The starting design is a helical minibinder of 91 residues that lies against a DUF739 family protein from Gemella, mainly along its first helix. The structures and outcomes we will follow all come from computation, and none is measured at the bench.

Here is the target: MKKIEFDYSKLKGRIKEKNLTLYEFSNLANIGRTALYAKLERNGEFTESEMFRICEVLDIPLKDVSSYFFTKVVR

And here is the starting binder: DEEELEELIILYKQLKFYQYLGKQTEDEEIRKEIEEIAMKVMDKALEKFGPGDEELKEAYEEAREDFEKYGLKDEFFDEIIEYAEELLEEQ

Co-folded model of the target and the binder:
Amino acid sequence: MKKIEFDYSKLKGRIKEKNLTLYEFSNLANIGRTALYAKLERNGEFTESEMFRICEVLDIPLKDVSSYFFTKVVR
Amino acid sequence: DEEELEELIILYKQLKFYQYLGKQTEDEEIRKEIEEIAMKVMDKALEKFGPGDEELKEAYEEAREDFEKYGLKDEFFDEIIEYAEELLEEQ
């Protein structure tokens, strides 16, 4: 089965809105810096626990989760 | 259809996330919000896949009835998730 490619542009924008560097965000989200880069830039995926923690850190409403984590890249 | 399979996988991932969330909290207001969002995801799945799949339709209708009667439970969406997993394994 081919891996689905997700667009994390909105998530990256939200991190910026909260005035967080990726380093600061990685610490708050408890995701290593290298792993975070791979997820955001090289089509990694977040686990359910990671997504939950990120929503807490970034104050993402639960109704908006799909727009942040489940938006497919359009080719 | 590869596009339909991708959409099913995305719906499956969303349902698994909300199932996970339901297990993380006992706050009734948060659980109600999770319930409302999850029902919208179920409704989209039924609209898209139900016409061609009577087994999926029955599973979703049973989950909805249990959900309305008992609210969010630990077994939240188990049948639908199990069915989606079977579809993914057949690929």

At one end of that helix, the binder's Glu6, Ile9 and Ile10 meet target loops around Ile4, Phe6 and Lys72. In the middle, its Lys13 and Gln14 touch the target's Phe70. Farther along, its Phe17, Tyr20, Leu21 and Gln24 gather around the target's Phe52, while its second helix reaches the target's Leu62. Each trial makes a few swaps in the best binder so far, which we call the parent, and only an improvement is carried forward.

The first trial swaps tyrosine 20 to glutamate and isoleucine 34 to proline, and versus the parent it is predicted to bind worse. The tyrosine spans the target's Glu48, Ser49 and Phe52, whereas glutamate reaches only Glu48, a like charge. Proline may also strain the second helix, so either swap could be responsible.

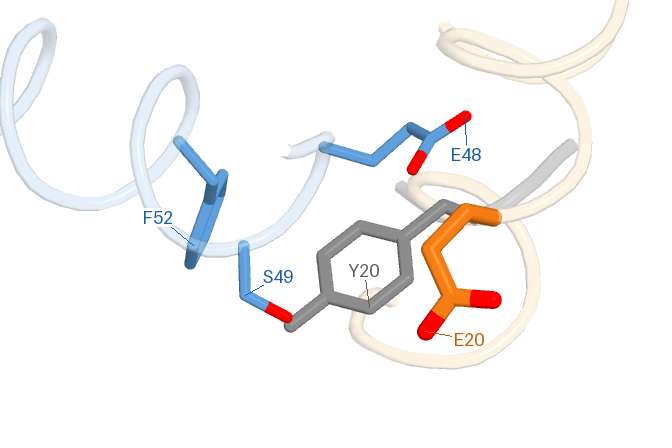
Tyrosine 20 to glutamate, with the old side chain gray, the new one orange, and the target's Glu48, Ser49 and Phe52 blue. Throughout, dashed lines are the polar contacts of just the one model drawn; the text follows the consensus of the predictions, so the two can differ.

The outcome of tyrosine 18 to leucine, tyrosine 20 to arginine and glutamate 33 to methionine is a large predicted loss of binding. The new complex is too uncertain to read contacts from. We can say that leucine cannot make Tyr18's hydrogen bond to the backbone of the target's Leu62.

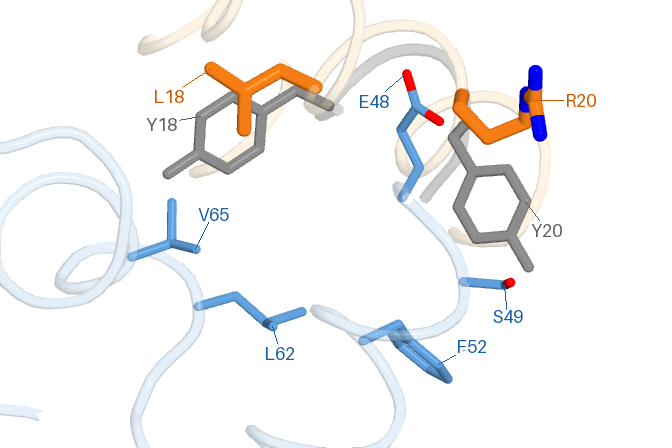
Tyrosine 20 to arginine and tyrosine 18 to leucine, near the target's Glu48, Phe52 and Leu62.

With lysine 13 to tryptophan, isoleucine 37 to tryptophan and leucine 88 to tyrosine, the modelled complex seems far more loosely bound. No reliable arrangement emerges. Tryptophan cannot replace Lys13's salt bridge to the target's Glu45, and the added bulk may crowd the interface.

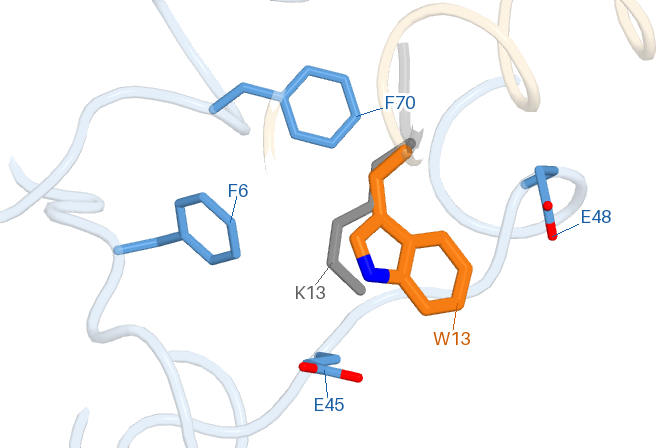
Lysine 13 to tryptophan, among the target's Phe6, Glu45, Glu48 and Phe70.

In the variant with tyrosine 20 to glutamate, glutamate 26 to proline and leucine 56 to valine, the binder's predicted hold is much weaker. Its placement is doubtful too. Of the replaced residues, only Tyr20 steadily touches the target, though the others, in a loop and the third helix, could affect the fold.

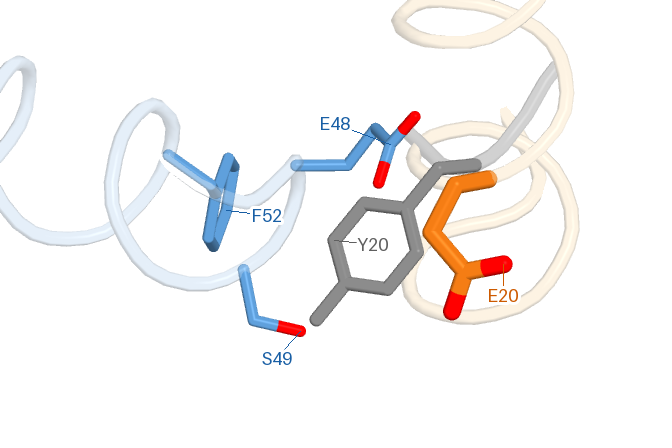
Tyrosine 20 to glutamate, facing the target's Glu48, Ser49 and Phe52.

Versus the parent, a design with glutamine 14 to lysine, tyrosine 20 to leucine and isoleucine 37 to leucine is expected to bind far worse. These swaps alter the partners of the target's Phe70, Phe52 and Leu62 all at once, and without a dependable structure we cannot tell which matters.

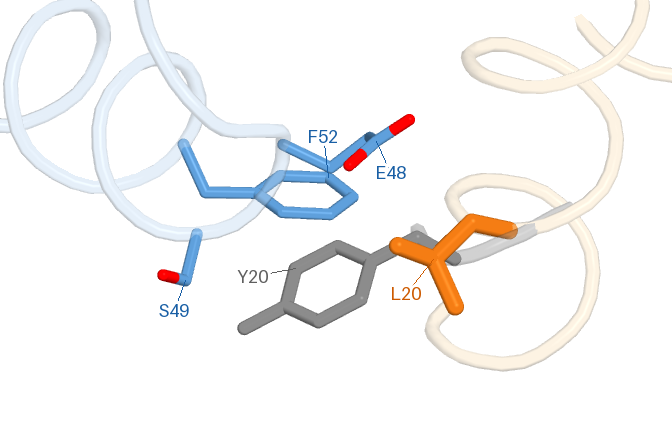
Tyrosine 20 to leucine, beside the target's Glu48, Ser49 and Phe52.

The outcome of lysine 16 to arginine and glutamine 19 to alanine is no real change in predicted binding. Arginine forms a salt bridge with the target's Glu48, which lysine only grazes, and position 19 stays out of contact. Elsewhere, some packing on the target's Phe6 and Leu62 slips, perhaps cancelling any benefit.

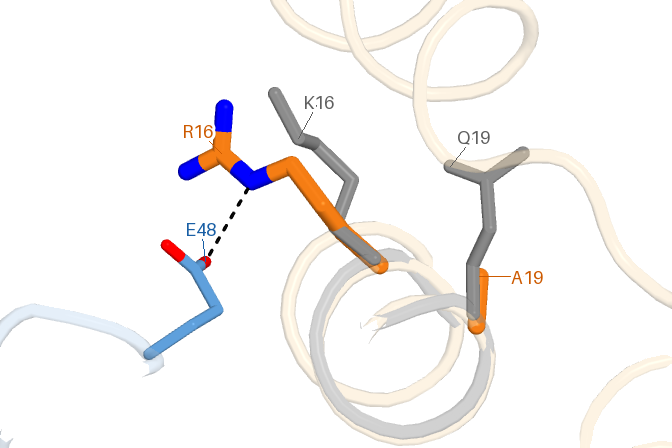
Lysine 16 to arginine and glutamine 19 to alanine, with the target's Glu48.

With lysine 16 to glutamine, phenylalanine 17 to tryptophan and glutamine 24 to methionine, the computed complex seems more loosely bound. The larger ring at 17 trades the target's Glu48 for Phe70, and Met24 loses the glutamine's contact with the target's Phe52. Tryptophan may be too big to sit well here.

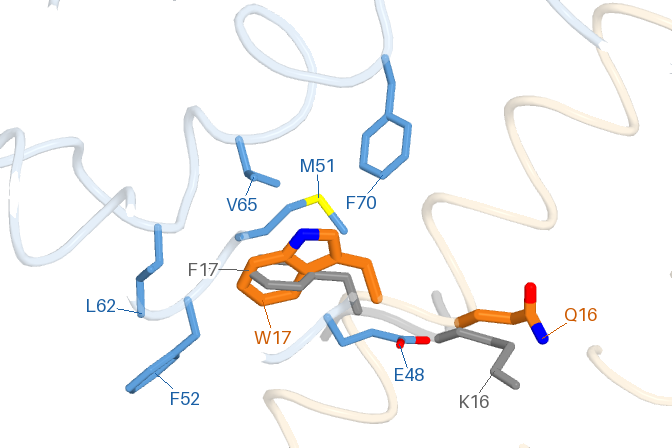
Phenylalanine 17 to tryptophan and lysine 16 to glutamine, by the target's Glu48, Met51, Phe52, Val65 and Phe70.

When we swap isoleucine 30 to valine and isoleucine 37 to valine, the binder's predicted hold is essentially unchanged. Position 30 still just brushes the target's Leu62, while the shorter Val37 lets go of the target's Leu62 and Lys63. Those contacts appear dispensable, or are offset as the binder's Phe17 reaches the target's Phe70.

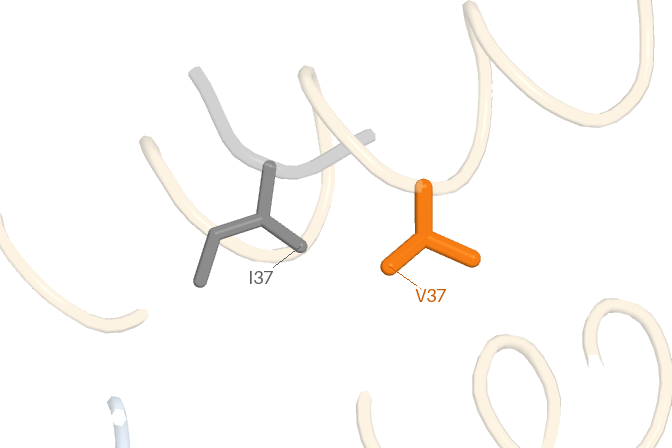
Isoleucine 37 to valine, with the old binder laid onto the new pose and no target residue near enough to draw.

Against the parent, the trial of isoleucine 9 to phenylalanine, isoleucine 10 to leucine and isoleucine 37 to valine is predicted to bind about equally well. Phe9 keeps the target's Met1 and Ile4, Leu10 adds the target's Phe70, and Val37 again falls short. The target's loops seem to accept more than one hydrophobic shape.

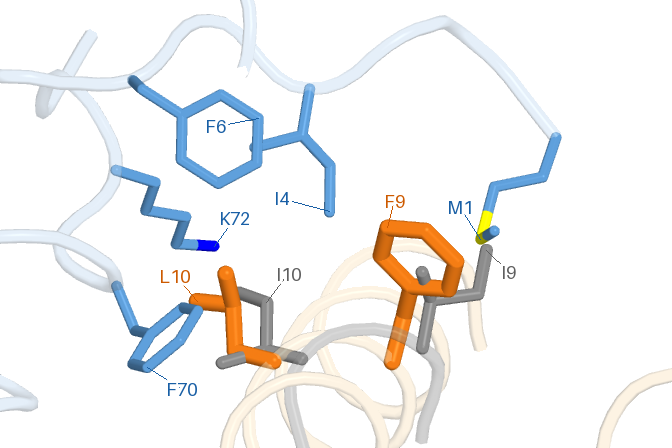
Isoleucine 10 to leucine and isoleucine 9 to phenylalanine, with the target's Met1, Ile4, Phe6, Phe70 and Lys72.

The outcome of glutamine 14 to glutamate, leucine 87 to valine and glutamate 89 to aspartate is a predicted gain in binding. Glu14 stays against the target's Phe70 and adds a hydrogen bond to its Ser66. A carboxylate is a good partner for a hydroxyl, which may explain the gain, although the two fourth-helix swaps could act from outside the interface. All three pass into the new parent.

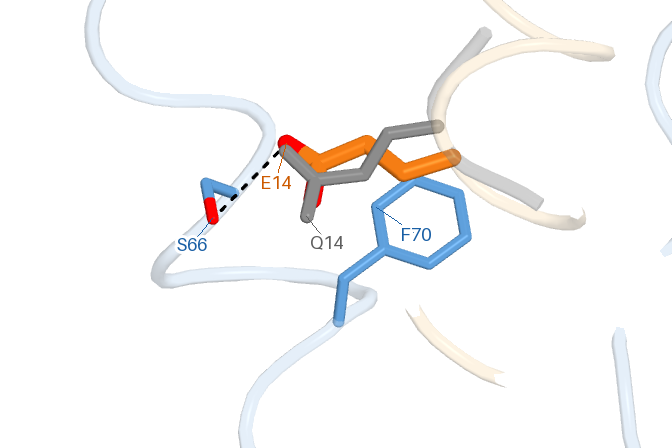
Glutamine 14 to glutamate, beside the target's Ser66 and Phe70.

With glutamate 14 to leucine and tyrosine 20 to arginine, the modelled complex seems less tightly bound. Leu14 keeps its neighbours but loses the hydrogen bond to the target's Ser66. Arg20 pairs with the target's Glu48 while giving up Ser49 and Phe52, and that new salt bridge apparently cannot cover the losses.

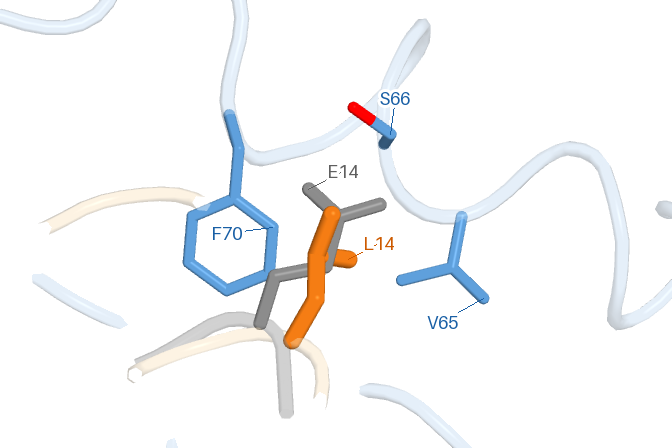
Glutamate 14 to leucine, near the target's Val65, Ser66 and Phe70.

In the variant with lysine 13 to arginine and glutamate 14 to isoleucine, the binder's computed hold is weaker. Arg13 preserves the salt bridge to the target's Glu45 but shifts from its Phe6 to its Phe70. Isoleucine, like leucine, cannot hydrogen bond to the target's Ser66, which again suggests that packing alone is not enough at 14.

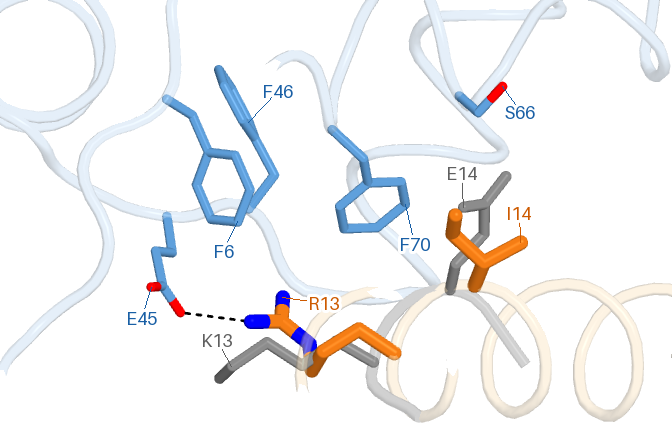
Lysine 13 to arginine and glutamate 14 to isoleucine, with the target's Phe6, Glu45, Ser66 and Phe70.

Versus the parent, a design with glutamate 6 to aspartate and lysine 16 to arginine is predicted to bind better. The shorter acid keeps salt bridges to the target's Lys2 and Lys72 and now also nestles against both, while Arg16 hardly reaches the target's Glu48. The snugger fit of Asp6 is the likelier cause, though it is not tested alone. Both swaps are kept.

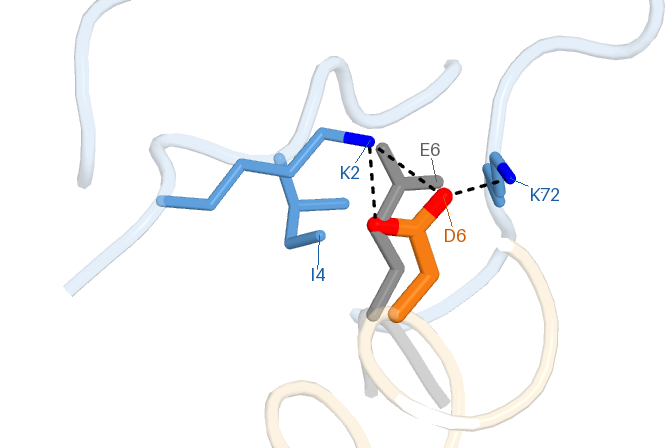
Glutamate 6 to aspartate, among the target's Lys2, Ile4 and Lys72.

The outcome of aspartate 6 to glutamine, leucine 21 to phenylalanine and glutamine 24 to alanine is a large loss of predicted binding. Neutral Gln6 hydrogen bonds to the target's Lys72 but forfeits both salt bridges. Since Phe21 and Ala24 still touch the target's Phe52, the missing charge is the leading suspect.

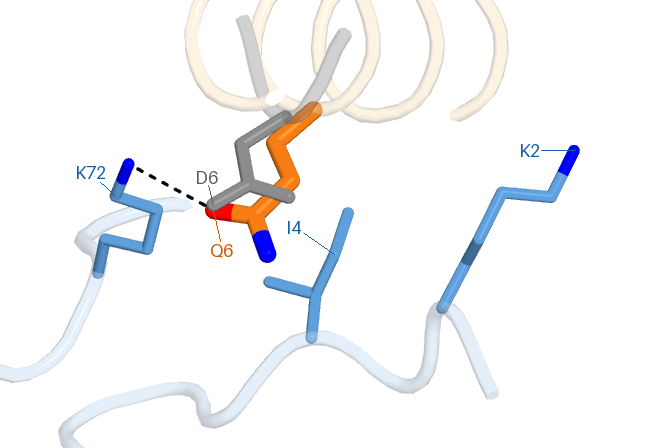
Aspartate 6 to glutamine, among the target's Lys2, Ile4 and Lys72.

With isoleucine 37 to methionine and alanine 45 to methionine, the modelled complex seems more tightly bound. Met37 meets the target's Leu62 and Lys63 as isoleucine does, and Met45 makes no lasting contact, so neither explains the gain directly. The binder may settle differently, since its Tyr18 now rests on the target's Leu62 and its Leu88 on the target's Met1. This becomes the parent.

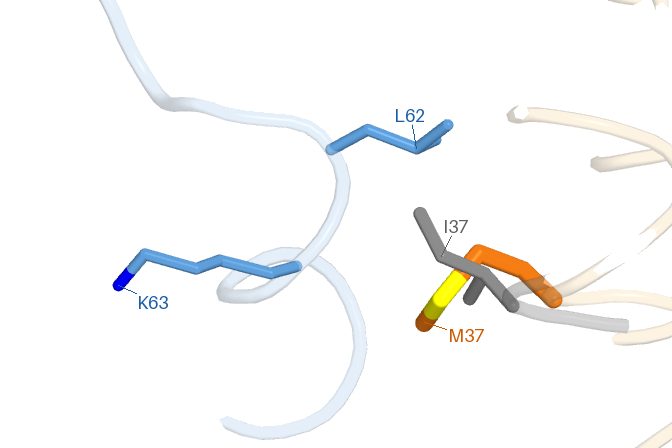
Isoleucine 37 to methionine, against the target's Leu62 and Lys63.

In the variant with isoleucine 10 to valine, lysine 13 to glutamate and tyrosine 20 to histidine, the binder's predicted hold is far weaker. Val10 no longer reaches the target's Lys72, and Glu13 turns an attraction to the target's Glu45 into a likely repulsion. His20 hydrogen bonds to the target's Ser49 but leaves its Phe52.

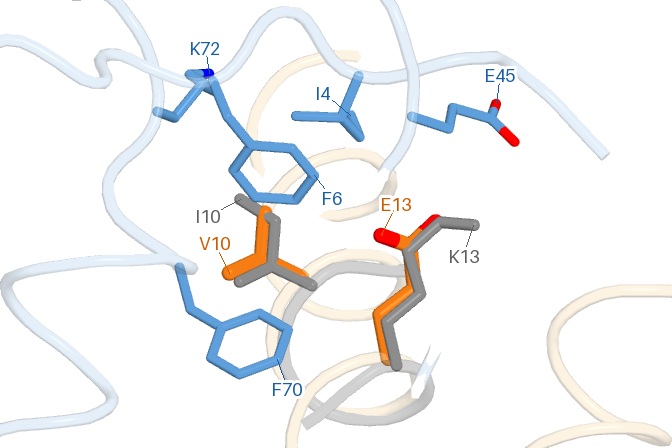
Isoleucine 10 to valine and lysine 13 to glutamate, with the target's Ile4, Phe6, Glu45, Phe70 and Lys72.

The best design therefore carries Asp6, Glu14, Arg16, Met37, Met45, Val87 and Asp89, and is predicted to bind far better than the start.

Here is its sequence: DEEELDELIILYKELRFYQYLGKQTEDEEIRKEIEEMAMKVMDKMLEKFGPGDEELKEAYEEAREDFEKYGLKDEFFDEIIEYAEEVLDEQ

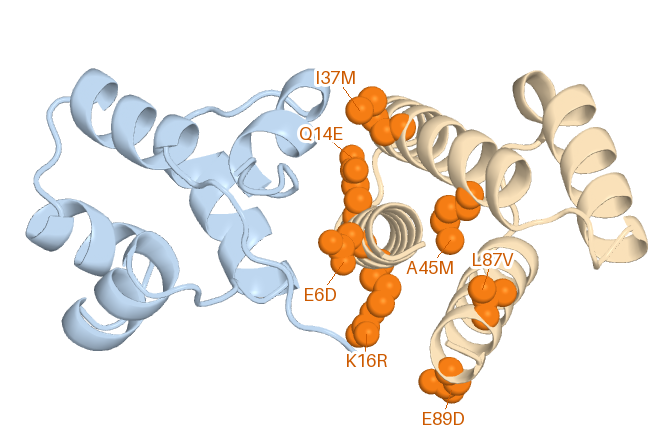
The whole final complex, target pale blue and binder pale orange, with side chains that differ from the start as orange spheres.

So what does this target want? Because the swaps come in groups, the lessons are inferences. The predictions favor a helix with hydrophobic residues at 9 and 10 for the target's loops, phenylalanine at 17 against the target's Met51, Phe52 and Val65, and tyrosine at 20 across its Glu48, Ser49 and Phe52. Methionine at 37 suits the edge by the target's Leu62, though valine is tolerated.

Around that packing, they favor matched polar groups: a short acid at 6 for the target's Lys2 and Lys72, lysine at 13 for its Glu45, and glutamate at 14 beside its Ser66, although that hydrogen bond does not persist in the final model. They disfavor designs that neutralize position 6, replace Lys13, make 14 hydrophobic or enlarge Phe17, and every design that gives up Tyr20 is predicted to bind worse.